User: Which surface of Rsbp-1, from Rhabditida, does this nanobody cover?

Target: MQAVKSLVHECNAQLALFRGAVQNIGTASDGAAVRREVETTGRACFKACEAARNSILPQLRDAQGAEDANAQEWSRVASLLIGVVSMYLVEMRRCCALERTFPVPTEPCITANQITAMESLLENMENLITVHFATTEGAPEAKVTPRRRRGTSCRPQCMCSKLKTSYA

Starting nanobody: EVQLVESGGGLVQPGGSLRLSCAASGFPFGFFIMSWVRQAPGKGLEWVATIFAMGDYIDYVDSVKGRFTISRDNAKKSLYLQMNSLRAEDTAVYYCAKLALVTMEIVSRGQGTLVTVSS

This is the structural model for those sequences.
């Protein structure tokens, strides 16, 4: 448990470095060194998130149906990882938008493959917690509807901004 | 099934305050990003505020910053919106919304609670 908490702490630390680097894109400080720092911190955050997922996911699966303190702690740790990866995905998408606005002739700092991998990580986590919830809570029989009305596109527009209200 | 039930709306004078609540059930609330959205008469949905699963990231539409506070209680499976210094343009039906983790699009919302700000 302590080793896994250290992995989530590492994800948060790398995310903070990545976010700090991304904020310099398009500023007077922008240049080859900034773009290299964005790529380097992004890759470090990516590796940290994968390592945390690989450690947490099997433990969350093994805790299915359990209600003891150990299973609750794995759920709490998984919630922390979901939060970090969700914010990392927002920041990766913001980085791509900034790179399009302020292009340079080098390779992109963030690739489509990196984004897709984090999207897949979140989907796997969401599916697992949904199945776990259904197994432990006795989910109602779900009927596949032929068409789900798409939710209104009410995205958090300010989520892509680097300087917003204080965070808890 | 996912259920989101909003409450706390009503008629209030400009400058007044209201506290909206949302009771969630049918999904593991503590894992999901939640939002308040609103719909003024004759308008589309407007995003108001978002809070991440552990409360570590919070954001607001500019028009409500400093006046509205989003919060959550994962143990009670509840989402809140404290609305202060209310204005006529805040008149709307307010919805509690569950977002998809990947796309951040609304996948579920409640029936809403009406807030009317009028003299």
């Amino acid at each position: 448990m302590q080793a896994v908490k250290s992995l989530v702490h590492e994800c948060n630390a790398q995310l903070a470095l990545f976010r700090g680097a991304v904020q310099n894109i398009g500023t007077a400080s922008d240049g080859a060194a900034v773009r290299r720092e964005v790529e380097t911190t992004g890759r470090a955050c990516f590796k940290a998130c994968e390592a945390a997922r690989n450690s947490i996911l099997p433990q969350l699966r093994d805790a299915q149906g359990a209600e003891d303190a150990n299973a609750q702690e794995w759920s709490r740790v998984a919630s922390l990882l979901i939060g970090v990866v969700s914010m990392y995905l927002v920041e990766m998408r913001r980085c791509c938008a900034l790179e399009r606005t302020f292009p340079v002739p080098t390779e992109p700092c963030i690739t489509a493959n990196q984004i897709t991998a984090m999207e897949s990580l979140l989907e796997n986590m969401e599916n697992l917690i949904t199945v776990h919830f259904a197994t432990t809570e006795g989910a109602p029989e779900a009927k596949v509807t032929p068409r789900r009305r798409r939710g209104t596109s009410c995205r958090p527009q300010c989520m892509c901004s680097k300087l917003k209200t204080s965070y808890a | 099934e996912v259920q989101l039930v909003e409450s706390g709306g009503g008629l209030v004078q400009p400058g007044g305050s209201l506290r909206l609540s949302c009771a969630a059930s049918g999904f593991p609330f503590g894992f999901f990003i939640m939002s308040w959205v609103r719909q003024a008469p004759g308008k589309g949905l407007e995003w108001v505020a978002t809070i991440f699963a552990m409360g570590d990231y919070i954001d607001y539409v500019d028009s409500v910053k400093g006046r509205f506070t989003i919060s959550r209680d994962n143990a009670k499976k509840s989402l809140y919106l404290q609305m202060n210094s209310l204005r006529a343009e805040d008149t709307a039906v307010y919805y509690c919304a569950k977002l998809a983790l990947v796309t951040m699009e609304i996948v579920s919302r409640g029936q809403g609670t009406l807030v009317t700000v009028s003299s």

Reply: It lies mainly across two helical stretches of the target, roughly S75 to R93 and E119 to F133, and reaches the C-terminal tail. All structures and outcomes here are computational predictions, not measurements. Numbering is sequential along each chain and follows no antibody scheme.

User: Each step is compared with the best design so far, initially the start. What does F32R do?

Reply: F32, in the binder's CDR1, rests against target E126 and I129. The variant ranks far lower and has no reliable pose. Arginine could in principle pair with E126, but losing the ring beside nonpolar I129 probably matters more.

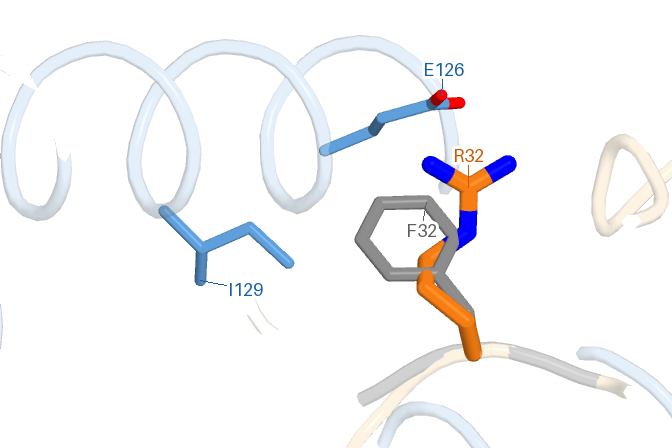
F32R laid onto the earlier design's pose, with the old side chain gray, the new one orange, and target E126 and I129 blue. Dashes in these pictures mark polar contacts in a single prediction; a bond that most other predictions lack is treated as absent in the text.

User: What about G26E/I106L?

Reply: G26 in CDR1 grazes target F133, and I106 in CDR3 contacts target C154. This pair is predicted to bind more weakly. Its placement is uncertain, and neither substitution can be blamed alone.

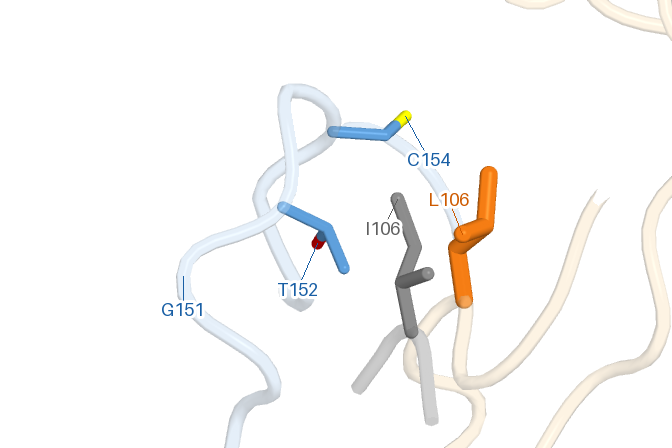
I106L beside target G151, T152 and C154.

User: And G30A/F31L, in CDR1?

Reply: The G30 backbone hydrogen-bonds to target S79, while F31 sits among target S75, A78, S79, I82 and I129. The variant ranks lower, with no dependable pose. Leucine may fill that patch less fully, or alanine may disturb the loop's backbone.

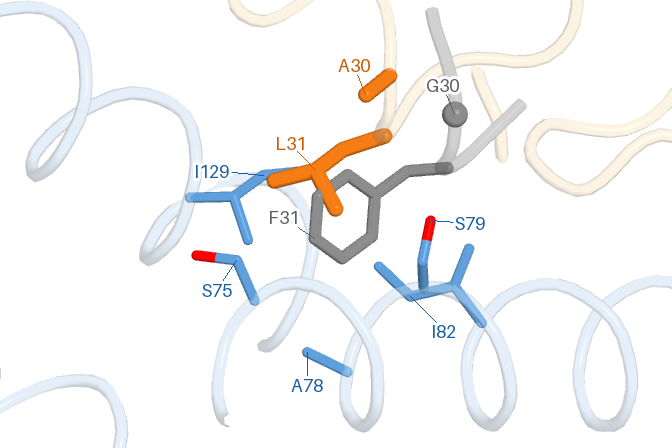
G30A/F31L with target S75, A78, S79, I82 and I129.

User: How does L99V/V102Y fare in CDR3?

Reply: L99 has no consistent target partner. V102 touches target E119, L122 and E123, and its backbone hydrogen-bonds to target R93. Predicted binding is weaker, and the new contacts are uncertain. Tyrosine might be too bulky here, though L99V could also alter the loop.

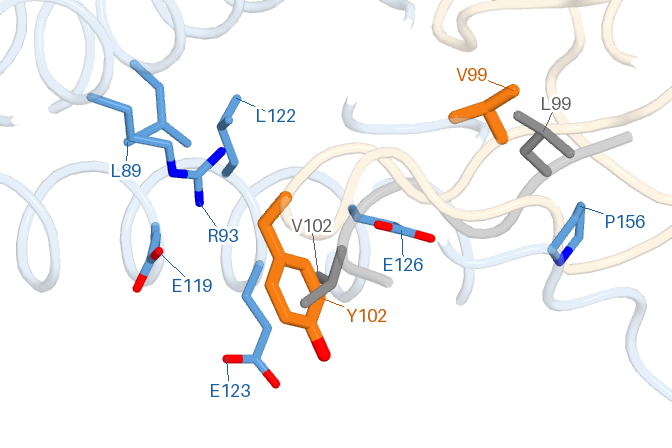
L99V/V102Y with target residues including R93, E119, L122 and E123.

User: What happens with F52S?

Reply: F52, in CDR2, lies against target S86, M87 and M159. Serine ranks far lower, and the complex cannot be modelled with confidence. A small polar group is probably a poor partner for the greasy methionines.

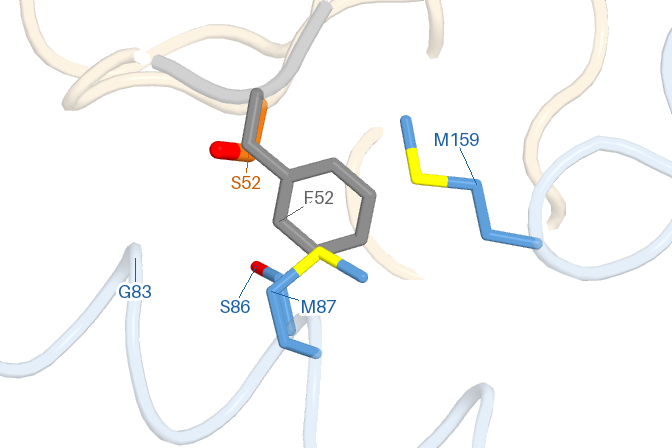
F52S near target G83, S86, M87 and M159.

User: And F52V?

Reply: Valine replaces the same ring on the same patch. It ranks lower, though the drop is smaller than with serine. No pose is trustworthy, but the two results suggest that both nonpolar character and size count here.

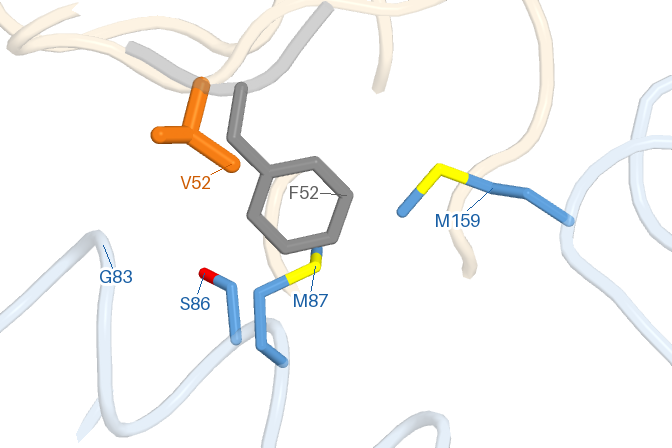
F52V near target G83, S86, M87 and M159.

User: What does Y57D do?

Reply: Y57, also in CDR2, contacts target M87 and Y167. The variant is predicted to bind far more weakly and lacks a settled pose. Aspartate likely sacrifices packing while bringing a charge to a nonpolar surface.

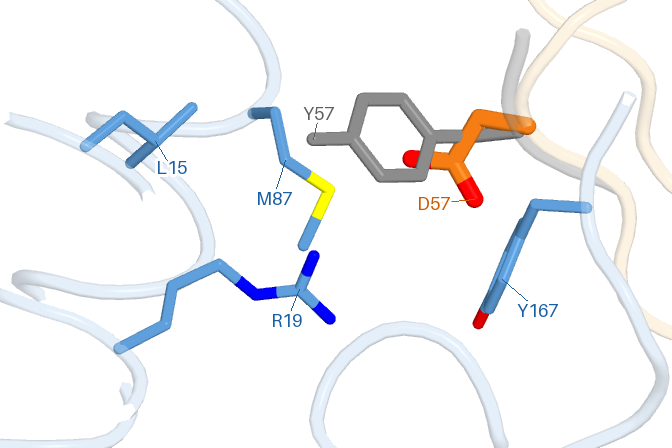
Y57D laid onto the earlier design's pose, with target L15, R19, M87 and Y167.

User: How about Y57M?

Reply: This swaps the ring touching target M87 and Y167 for a flexible nonpolar chain. The design ranks lower. Its contacts are uncertain, but hydrophobicity alone seems insufficient.

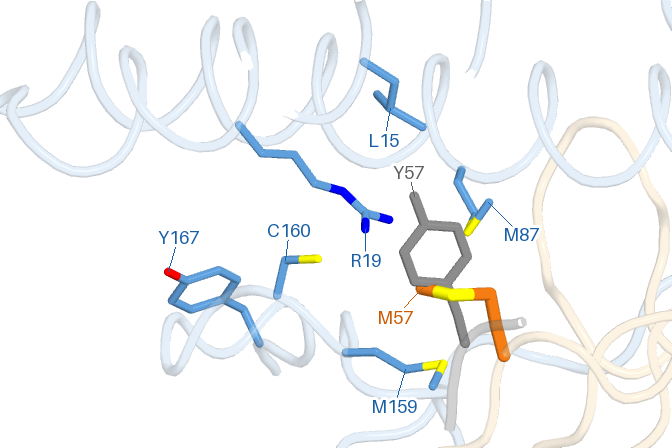
Y57M with target residues including M87, M159 and Y167.

User: And Y57L?

Reply: A branched chain now replaces that tyrosine. The variant ranks far lower, again without a reliable pose. With aspartate, methionine and leucine all behind tyrosine, the site may prefer a long, flat side chain, which flexible methionine imitates least badly.

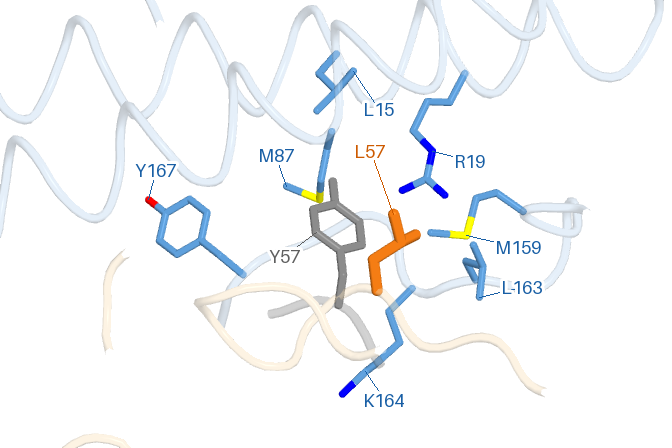
Y57L with target residues including M87, L163 and Y167.

User: What comes of F31E/D56F?

Reply: F31 spans the target helices at I82 and I129, whereas D56 in CDR2 has no regular partner. Predicted binding is far weaker, and the placement is unresolved. Burying a charge at position 31 is a plausible cause, but D56F may contribute.

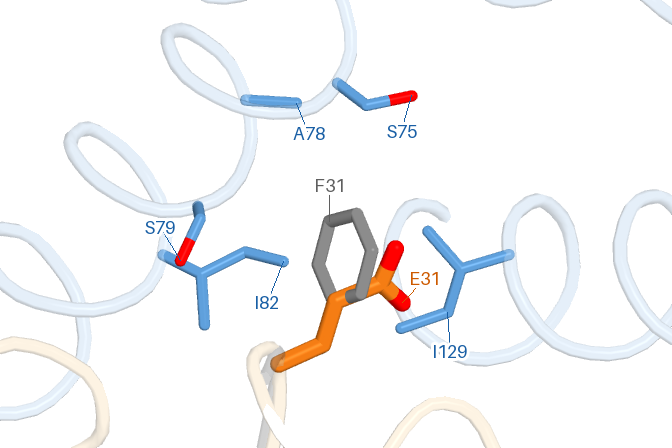
F31E laid onto the earlier design's pose, with target S75, A78, S79, I82 and I129.

User: What about G55A/D56N?

Reply: Neither CDR2 residue touches the target consistently. The pair ranks higher and becomes the best design so far. The pose shifts and N56 meets target G83, while A55 still has no lasting contact. Removing the charge may ease the approach to the helix, or alanine may steady the loop; this step cannot separate the two.

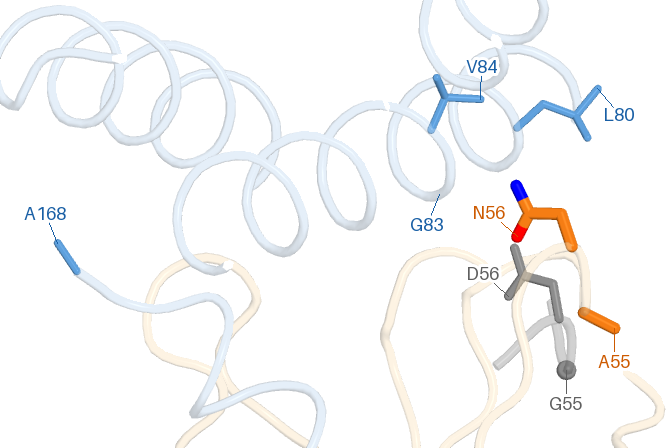
G55A/D56N with target L80, G83, V84 and A168.

User: On that background, what does A53P do?

Reply: A53 in CDR2 only brushes target S79. Proline ranks far higher and is carried forward. The binder repositions, with P53 nestled against target S79 and G83. Glycine leaves room on a helix surface, which the proline ring probably fills while also stiffening CDR2.

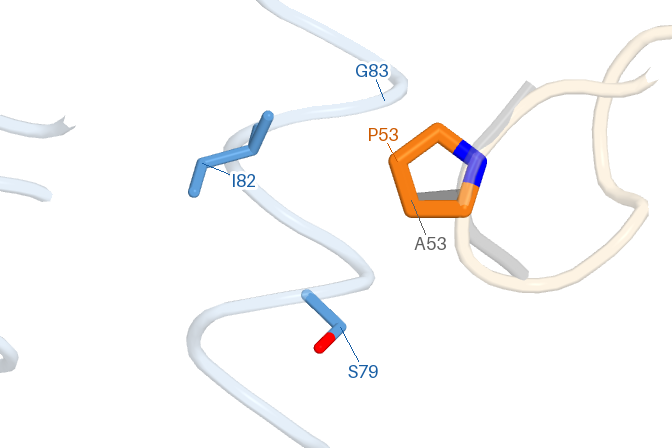
A53P beside target S79, I82 and G83.

User: And A100R/V107A, in CDR3?

Reply: A100 has no stable contact, and V107 skims target R150. The ranking is essentially unchanged, so the pair is not kept. In a shifted pose, R100 forms a salt bridge with target E126, and A107 grazes target P146 and R147. The contacts do not explain why the bridge brings no net gain.

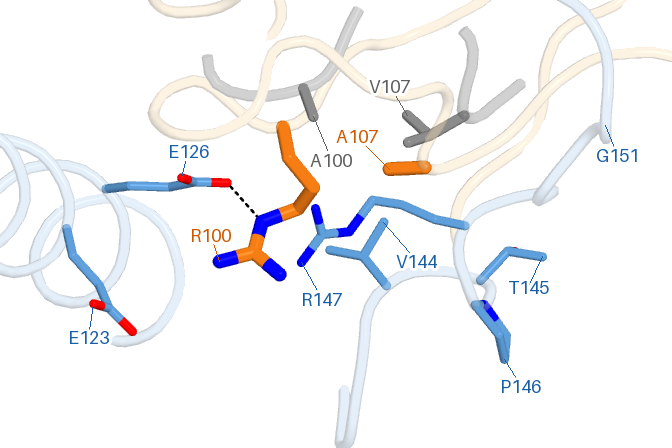
A100R/V107A with target residues including E126, P146 and R147.

User: How does G26P fare?

Reply: G26 lightly touches target F133. The variant ranks about the same and is set aside. Proline makes the same glancing contact, suggesting that it adds little at this edge of the interface.

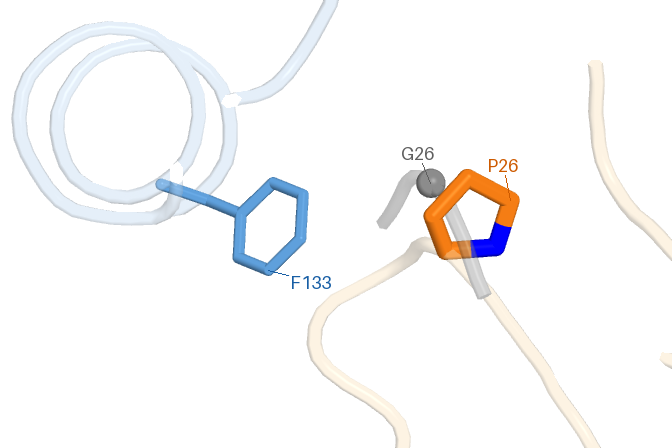
G26P beside target F133.

User: What does N56Y do?

Reply: In the best design so far, N56 only skims target L80, G83 and V84. The tyrosine variant is predicted to bind more tightly and is kept. The pose shifts, and Y56 hydrogen-bonds to target N12 while lying against N12, L15, G83, V84 and M87. Binder Y57 gives up the hydrogen bond to N12 and the contact with L15 that it had acquired. The new ring probably bridges neighbouring helices well enough to outweigh that loss.

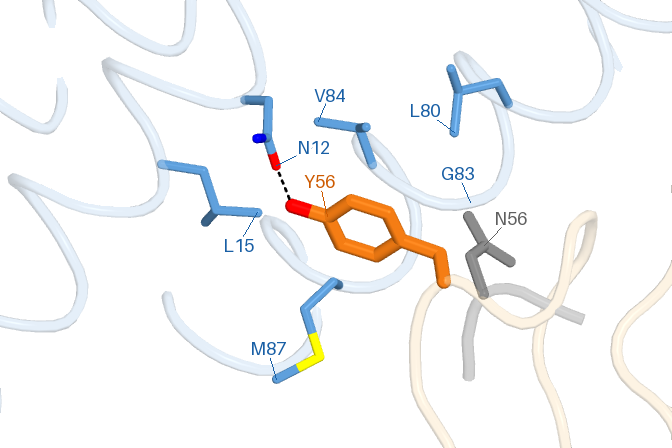
N56Y with target N12, L15, L80, G83, V84 and M87.

User: Which design is best overall?

Reply: The one carrying A53P/G55A/D56Y relative to the start. It ranks far higher than the starting nanobody, and its interface is confidently predicted.

Its sequence: EVQLVESGGGLVQPGGSLRLSCAASGFPFGFFIMSWVRQAPGKGLEWVATIFPMAYYIDYVDSVKGRFTISRDNAKKSLYLQMNSLRAEDTAVYYCAKLALVTMEIVSRGQGTLVTVSS

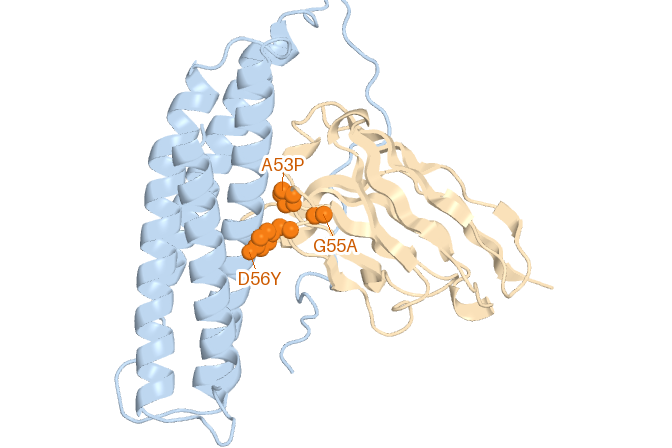
The whole final complex, with the target pale blue, the binder pale orange, and side chains that differ from the start as orange spheres.

User: So what does this target want from a binder?

Reply: The predictions favor rings and nonpolar side chains fitted closely to its helices. In CDR2, that means proline at 53 against target S79 and G83, and tyrosine at 56 reaching target N12 and L15. Phenylalanine at 52 and tyrosine at 57 both cover target M87 and outrank every replacement tried. Binder A55 is retained, but its own contribution is unknown.

In CDR1, the modelled interface rests on F31 between target I82 and I129, F32 against target E126, and the G30 backbone bond to target S79. In CDR3, compact V102 sits by target L122 and hydrogen-bonds through its backbone to target R93. Positions 30, 31 and 102 change only in paired substitutions, so their preferences are less certain. Binder P28, M54, L101 and M104 add nonpolar packing but go untested.

The predictions argue against small or aliphatic replacements at 52 and 57, and against trading the contacting aromatic rings for charged side chains.